Designing a minibinder against a LysR family transcriptional regulator from Ramlibacter sp. WS9

Target sequence: MLARAVPASEGVSPPEINLARLDLVSMRLLLECAARGSLSAAASHCHLSVAGASHRLARLEDALGTQLFYRHHRGLKLTEAGAAATGAAKAMMLAVDQLVQGVREAARSMPTGSSNTGRRRKGIDQISCSVSE

Starting binder: GREILVARARAGDYEFRQYLRIFRDEDGRRIIRVRNYVRRYDPNDPGPDNIEDWRQIFEQDIPVPSEGDLERAINEALQSFLRAILYVLLNQ

Predicted complex (target, then binder):
Amino acid sequence: MLARAVPASEGVSPPEINLARLDLVSMRLLLECAARGSLSAAASHCHLSVAGASHRLARLEDALGTQLFYRHHRGLKLTEAGAAATGAAKAMMLAVDQLVQGVREAARSMPTGSSNTGRRRKGIDQISCSVSE
Amino acid sequence: GREILVARARAGDYEFRQYLRIFRDEDGRRIIRVRNYVRRYDPNDPGPDNIEDWRQIFEQDIPVPSEGDLERAINEALQSFLRAILYVLLNQ
């Protein structure tokens, strides 16, 4: 049933944003760069080499098709897109626990193939052993 | 199933929400659907709980046939939210 099909209802699909490049490590790096204004300090906090941090930041900018920082004599400064991406990353990091809980709650409401068959039998056997108090 | 609010953000003149629900397709396979919404931010209106005042900007179905797929679904939902926000802001 593809009625009211999802892709058509959006009007515009985001083109060519590579989801593999949008991971939690890269989001943490973005937040640290924004907070610290220094790639080397952000890399250290994220336990990345400076080269590794530089590559991740560049790939994030490439995936988004825009620069998130520009160089300033005191380090990194956010572009307008960088401020937007930082806001989104903060929201994501704050939402991780809620989203994990929501996914787990939803999955519990609709189990895949784990039935209660075995547990019911096991519980019944134990109840019969505890007849007297 | 019921939609669960799992994320929100403000950026530029806009605010965003992501909702999640779970259902089974016609083959019985569990699907997590994430939907991303946007509206203009209004500091005098904290936003209704009613999603009808919001524009849907991206939807993604994530198959989760086993419990081992839930970590992937979480990551894809997070990426979907970020993509939706940046799509709006980069196409202003």
């Amino acid at each position: 049933m593809l009625a009211r099909a999802v892709p058509a209802s959006e009007g515009v699909s985001p083109p060519e944003i590579n989801l593999a490049r949008l991971d939690l490590v890269s989001m943490r790096l973005l937040l640290e760069c924004a907070a610290r204004g220094s790639l080397s300090a952000a890399a250290s906090h994220c336990h990345l080499s400076v080269a590794g941090a530089s590559h991740r930041l560049a790939r994030l900018e490439d995936a988004l098709g825009t620069q998130l920082f520009y160089r300033h004599h005191r380090g990194l400064k956010l572009t307008e897109a960088g401020a937007a991406a930082t806001g989104a990353a903060k929201a994501m990091m704050l939402a991780v626990d809620q989203l994990v809980q929501g996914v787990r709650e939803a999955a519990r409401s609709m189990p895949t193939g784990s039935s209660n068959t075995g547990r019911r039998r096991k519980g019944i056997d134990q109840i019969s052993c505890s007849v007297s108090e | 199933g019921r939609e669960i609010l799992v994320a929100r953000a403000r950026a530029g003149d806009y605010e965003f929400r992501q909702y999640l629900r779970i259902f089974r397709d016609e083959d019985g396979r569990r699907i997590i659907r994430v939907r991303n919404y946007v509206r203009r931010y209004d500091p005098n209106d904290p936003g209704p709980d009613n999603i009808e005042d919001w524009r849907q900007i991206f939807e993604q179905d994530i198959p989760v046939p086993s419990e081992g797929d839930l970590e992937r679904a979480i990551n894809e939902a997070l990426q979907s939210f970020l993509r939706a926000i940046l799509y709006v802001l980069l196409n202003q």

The structures here are computed, and every effect on binding is a prediction drawn from them, not a measurement.

1. In the starting binder, strand residue I57 grazes target V12, and helix residue L86 rests on target L64 and A85. Is predicted binding gained or reduced with I57R/L86F? Gained, so this design becomes the parent for further mutations. R57 finds no lasting partner, while F86 adds target L22, M27 and A88 to leucine's contacts. The ring probably fills this hydrophobic patch better, though neither mutation is tested alone.

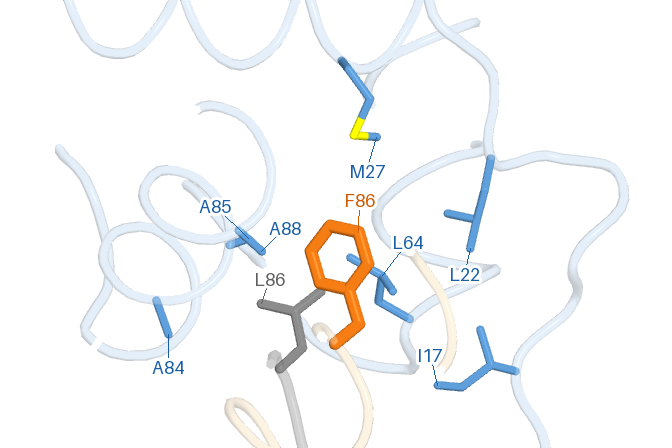
L86F near target L22, M27, L64, A85 and A88, with the old side chain gray, the new one orange and the target blue. Throughout, dashed lines are the polar contacts of just the one model drawn; the text follows the consensus of the predictions, so the two can differ.

2. Binder R55, on a strand, has no lasting hold on the target. Is R55E a predicted upgrade over the parent? No, it's a large downgrade. E55 makes no stable contact either, but the binder moves and its F86 loses target L22. Local contacts do not explain the loss.

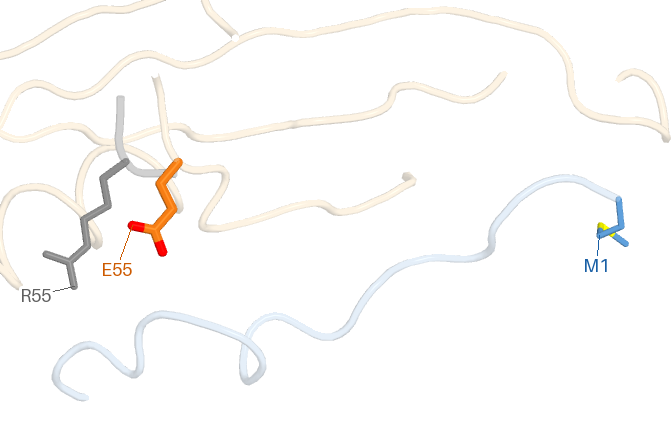
R55E with target M1.

3. Binder F23 brushes target M110, and binder E67 brushes target T112. What's the likely effect of F23L/E67L? Likely a large loss in binding. The binder can no longer be placed reliably. Such faint original contacts offer little explanation, and either mutation could be responsible.

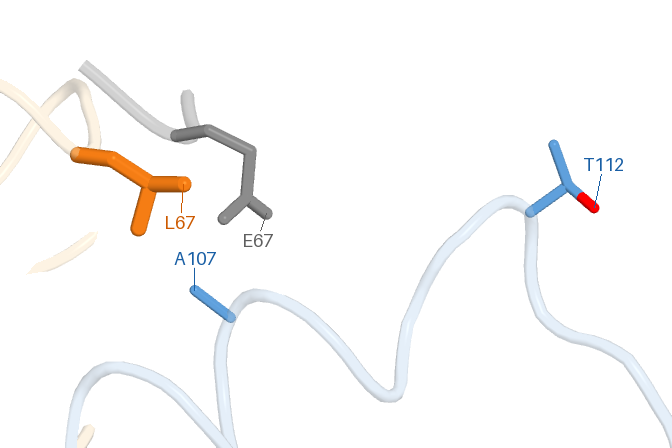
E67L beside target A107 and T112.

4. Binder Q56 has no regular partner, while L89 on its helix touches target A84 and A88. Q56L/L89M: keep or toss? Keep; predicted binding improves, making this the parent. L56 skims target V6 and A8, and M89 retains only target A88. The binder resettles, bringing its I74 against target R104 and its F81 against target M92, which may matter more than either new side chain's contacts.

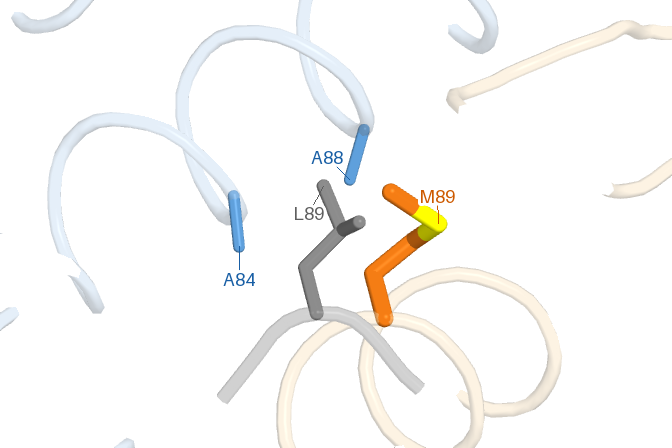
L89M beside target A84 and A88.

5. Binder Q60 makes no stable contact, L78 sits against target M92, V96 and L99, and F86 covers target M27, L64, A85 and A88. Is Q60H/L78F/F86Q expected to bind more strongly than the parent, or more weakly? Much more weakly, with no trustworthy placement. A ring may crowd position 78, and polar glutamine may suit the greasy patch at 86 poorly, but the effects cannot be separated.

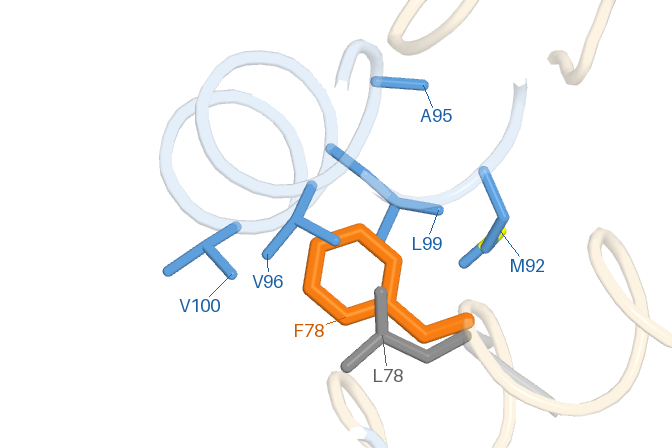
L78F among target M92, V96 and L99.

6. On the binder's first strand, A7 touches target L99 and R10 grazes target A91. Is modelled binding gained or reduced with A7T/R10E? Reduced. E10 still grazes target A91, and T7 reaches target A95, Q98 and L99, hydrogen bonding to the A95 backbone. However, the binder shifts and its V6 loses a backbone hydrogen bond with target L99, possibly outweighing the additions.

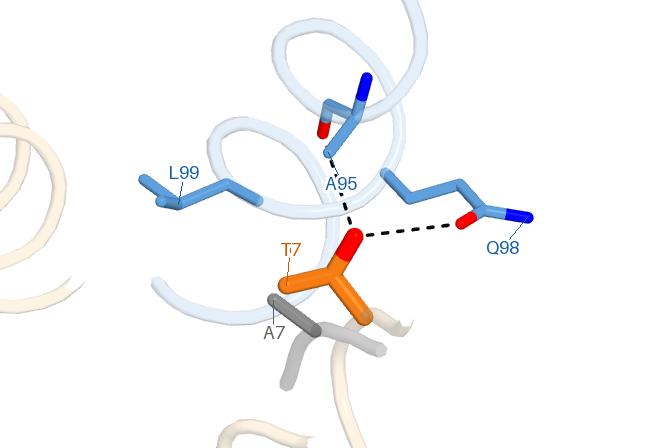
A7T beside target A95, Q98 and L99.

7. Binder R17, on the second strand, just reaches target S130. Is R17L an upgrade in predicted binding? No, it's a downgrade. L17 has no lasting partner, and as the binder moves, its L20 loses target A106 and its F81 loses target A95. The cost seems indirect.

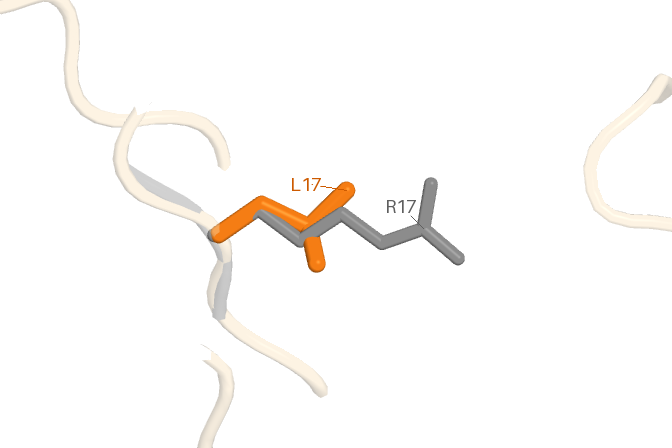
R17L, with no target residue near enough to draw.

8. Binder Y19, on the same strand, does not consistently meet the target. What's the likely effect of Y19F? Likely no real change in binding, so the parent stays. F19 is equally unengaged, and although binder E67 loses target T112, the hydroxyl appears dispensable.

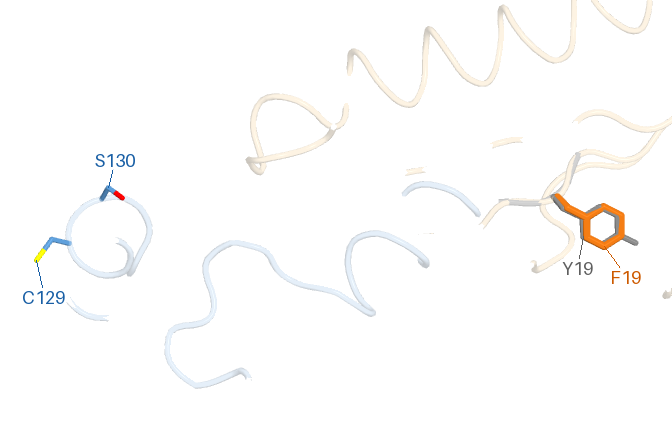
Y19F with target C129 and S130.

9. Binder R17 skims target S130, while strand residues D61 and P63 lack stable contacts. R17W/D61W/P63A: keep or toss? Toss; predicted binding worsens sharply. None of the replacements engages the target, and the binder's helix loses target R104, A107 and T112. Replacing R17 is also costly in design 7, but its share here is unknown.

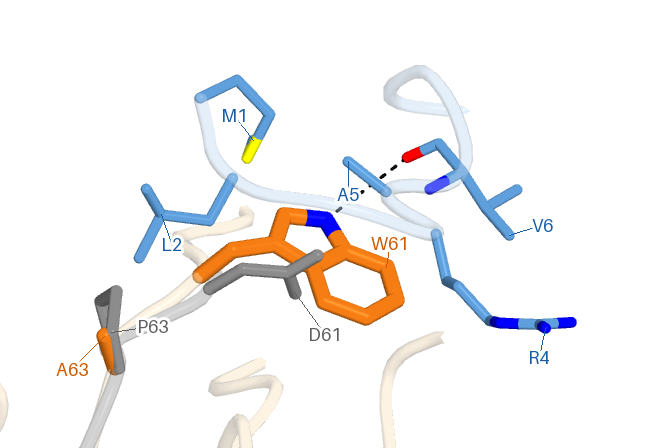
D61W and P63A with target M1, L2, R4, A5 and V6.

10. On the binder's helix, Q79 hydrogen bonds to the backbone of target L22, F81 touches target M92, A95 and L99, and L82 touches target L22, M27 and M92. Is Q79E/F81L/L82F a stronger or weaker predicted binder? A stronger one, and the new parent. E79 forms a salt bridge with target R21, while L81 makes only glancing contacts. F82 adds target L64, A85, A88 and A89, whose small alanines plausibly leave room for a ring. The binder also shifts, its V6 losing the backbone bond with target L99, and no mutation can take sole credit.

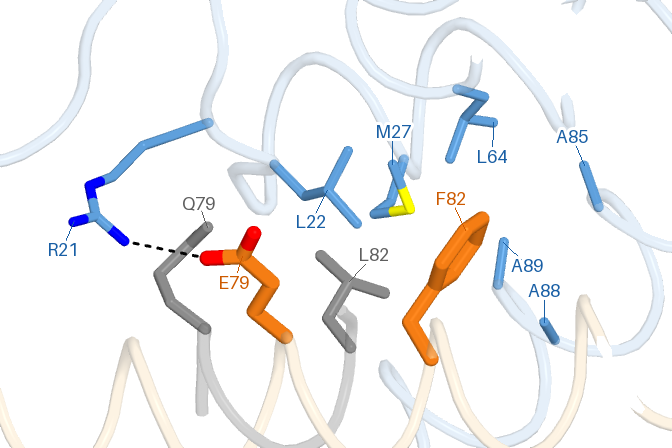
L82F and Q79E with target R21, L22, M27, L64, A85, A88 and A89.

11. Binder R2 grazes target R121, R72 has no regular partner, and F86 now lies on target L64, A81, A84 and A85. Is computed binding gained or reduced with R2K/R72K/F86Y? Neither; it's essentially unchanged, and the parent stays. The lysines make no lasting contacts, and Y86 keeps the same partners, suggesting that this site accepts either ring.

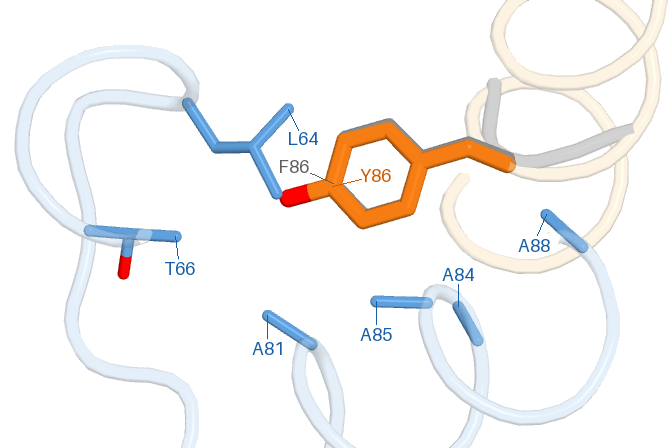
F86Y beside target L64, A81, A84 and A85.

12. Binder V6, on the first strand, rests against target L99. Is V6I a predicted upgrade over the parent? Yes, it's an upgrade, and it is carried forward. I6 touches target L99 and G102 and restores the backbone hydrogen bond with L99. Binder L20 regains target A106, and binder R83 bonds to the backbone of target A63. The extra carbon may fill space beside the glycine, seating the whole binder better.

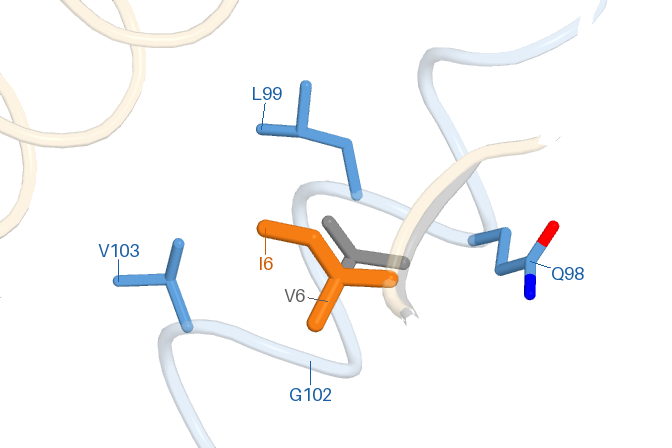
V6I beside target Q98, L99, G102 and V103.

13. Binder loop residues V64 and P65 brush target T112, and E67 brushes target A107 and T112. What's the likely effect of V64E/P65E/E67D? Likely a loss in binding. All three lose touch with the target, and binder R24 loses its hydrogen bond to the backbone of target P111. Clustering acids and removing a proline may unsettle the loop.

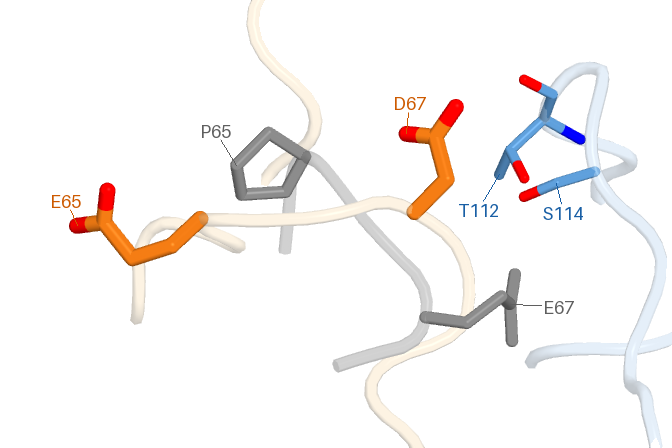
E67D and P65E near target T112 and S114.

14. Binder I22, on the second strand, lies against target A106 and M110, while P63 has no stable contact. I22V/P63M: keep or toss? Toss; modelled binding worsens. V22 keeps both partners, M63 gains none, and the binder moves. Valine may fill the space less well, or the proline may matter for shape; the contacts do not decide.

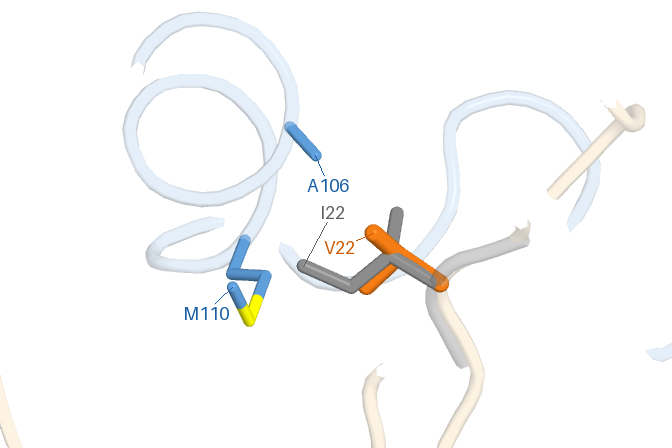
I22V beside target A106 and M110.

15. Binder R24 leans on target M110 and hydrogen bonds to the backbone of target P111, while binder L81 touches target M92. Is R24S/L81Y a stronger or weaker predicted binder? A much weaker one, with no dependable docking arrangement. Serine is probably too short to replace arginine here. Earlier parents accommodate a ring at 81, though tyrosine's hydroxyl could also hurt.

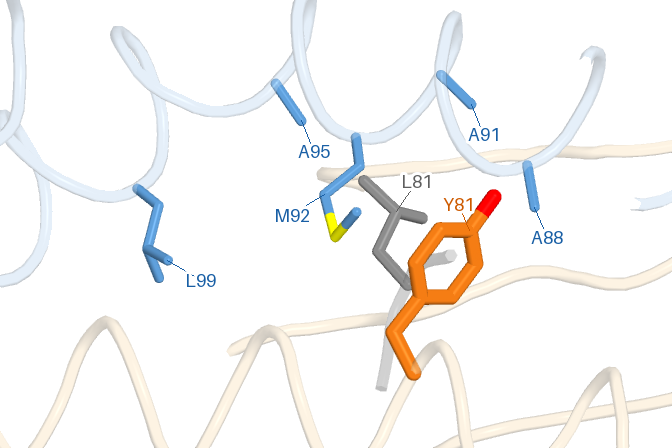
L81Y near target A91, M92 and A95.

16. Binder R8 skims target A95 and Q98, and F86 covers target L64, A81, A84 and A85. Is predicted binding gained or reduced with R8N/F86P? Greatly reduced, leaving the binder's position uncertain. Proline removes the ring's broad surface and tends to break helices, making it the likelier cause, though it is not tested alone.

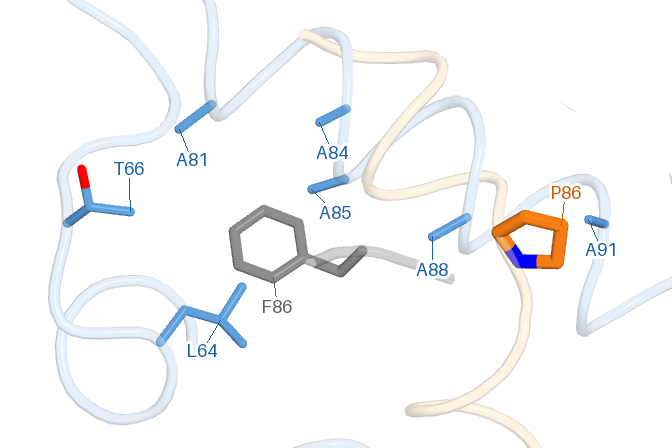
F86P near target L64, A81, A84 and A85.

17. Binder I6 holds target L99 and G102, R30 touches target A107 and M110 and hydrogen bonds to their backbones, and M89 touches target A84. Is I6V/R30L/M89F a predicted upgrade? No, it's a large downgrade. The binder docks differently, with V6 on target A95, L30 on target A106, and F89 on target A81 and A84. Leucine cannot supply arginine's hydrogen bonds, and undoing design 12 probably adds to the loss.

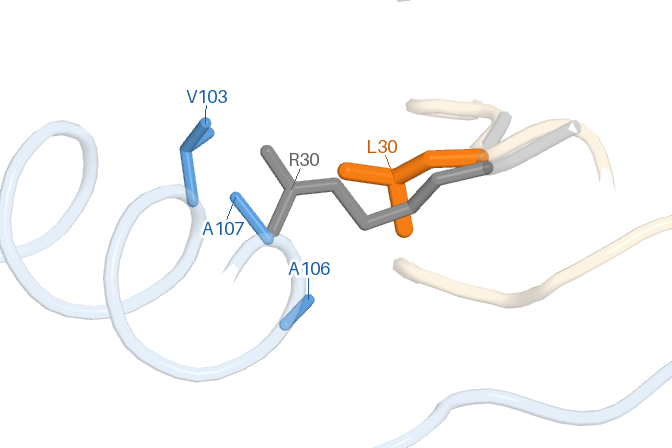
R30L near target V103, A106 and A107.

18. Binder I6 again starts on target L99 and G102, I22 on target A106 and M110, and R30 bonded to target A107 and M110. What's the likely effect of I6V/I22F/R30L? Likely a large loss in binding. F22 keeps its partners, but V6 retains only target G102 and L30 only target M110. Binder positions 6, 24 and 30 all lose their hydrogen bonds. The mutations shared with design 17 are suspects, although F22 is not cleared.

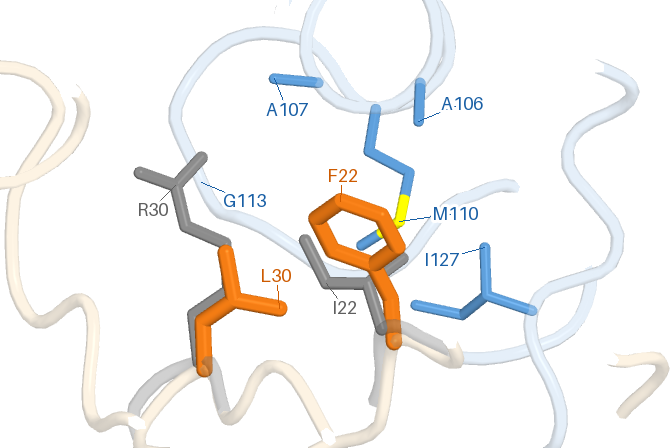
I22F and R30L near target A106, A107 and M110.

19. Binder E79 touches target L22, no longer showing its salt bridge. E79Y: keep or toss? Either; predicted binding is about the same, so the parent stays. Y79 reaches target L19, L22, D23 and M92 and bonds to the backbone of target L24. Meanwhile binder L81 loses target M92 and binder R83 loses target A63, perhaps cancelling the gain.

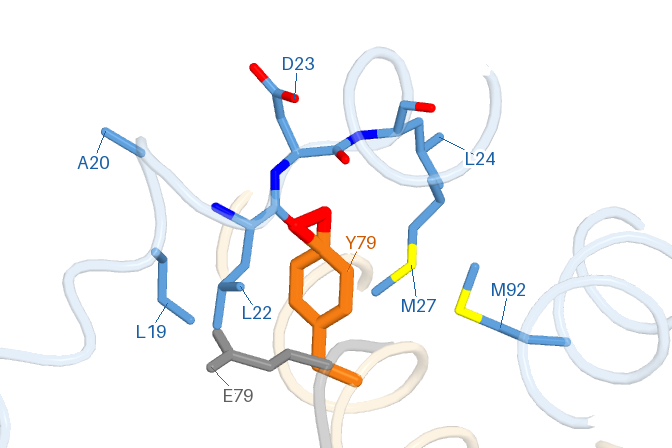
E79Y beside target L19, L22, D23, L24 and M92.

The best overall is design 12, which carries V6I/Q56L/I57R/Q79E/F81L/L82F/L86F/L89M. It is predicted to bind far better than the start, with a confidently modelled interface.

Final binder: GREILIARARAGDYEFRQYLRIFRDEDGRRIIRVRNYVRRYDPNDPGPDNIEDWRLRFEQDIPVPSEGDLERAINEALESLFRAIFYVMLNQ

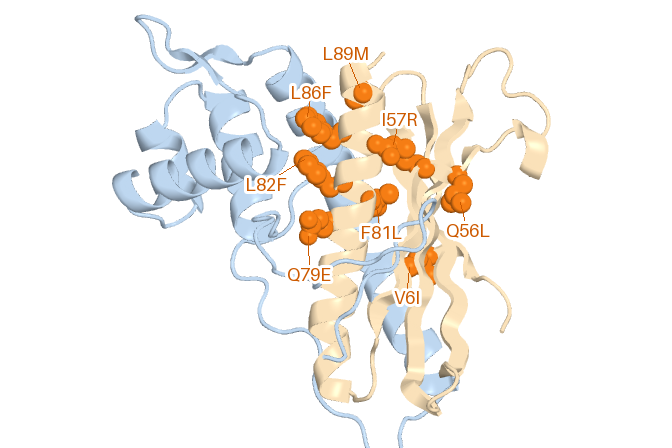
The final complex, with the target pale blue, the binder pale orange and side chains that differ from the start as orange spheres.

The predictions favor a hydrophobic binder helix against this target's leucines, methionines and alanines. That means phenylalanine at 82 between target L22, M27, L64 and M92, phenylalanine or tyrosine at 86 over target A81, A84 and A85, and aliphatic side chains at 74 and 78 along target M92 to V103. On the binder's strands, they favor isoleucine at 6 against target L99 and G102, and retaining L20 and I22 near target A106. Arginines at binder 24 and 30 supply hydrogen bonds to the target backbone at A107, M110 and P111. Binder positions 19 and 79 tolerate the changes tried.

The predictions disfavor glutamine or proline at binder 86, a ring at 78, shortening either anchoring arginine, and acids crowded into the loop at 64 and 65, although all this evidence comes from combined mutations. Single mutations also warn against replacing binder R17 or R55, despite their scant contact with the target.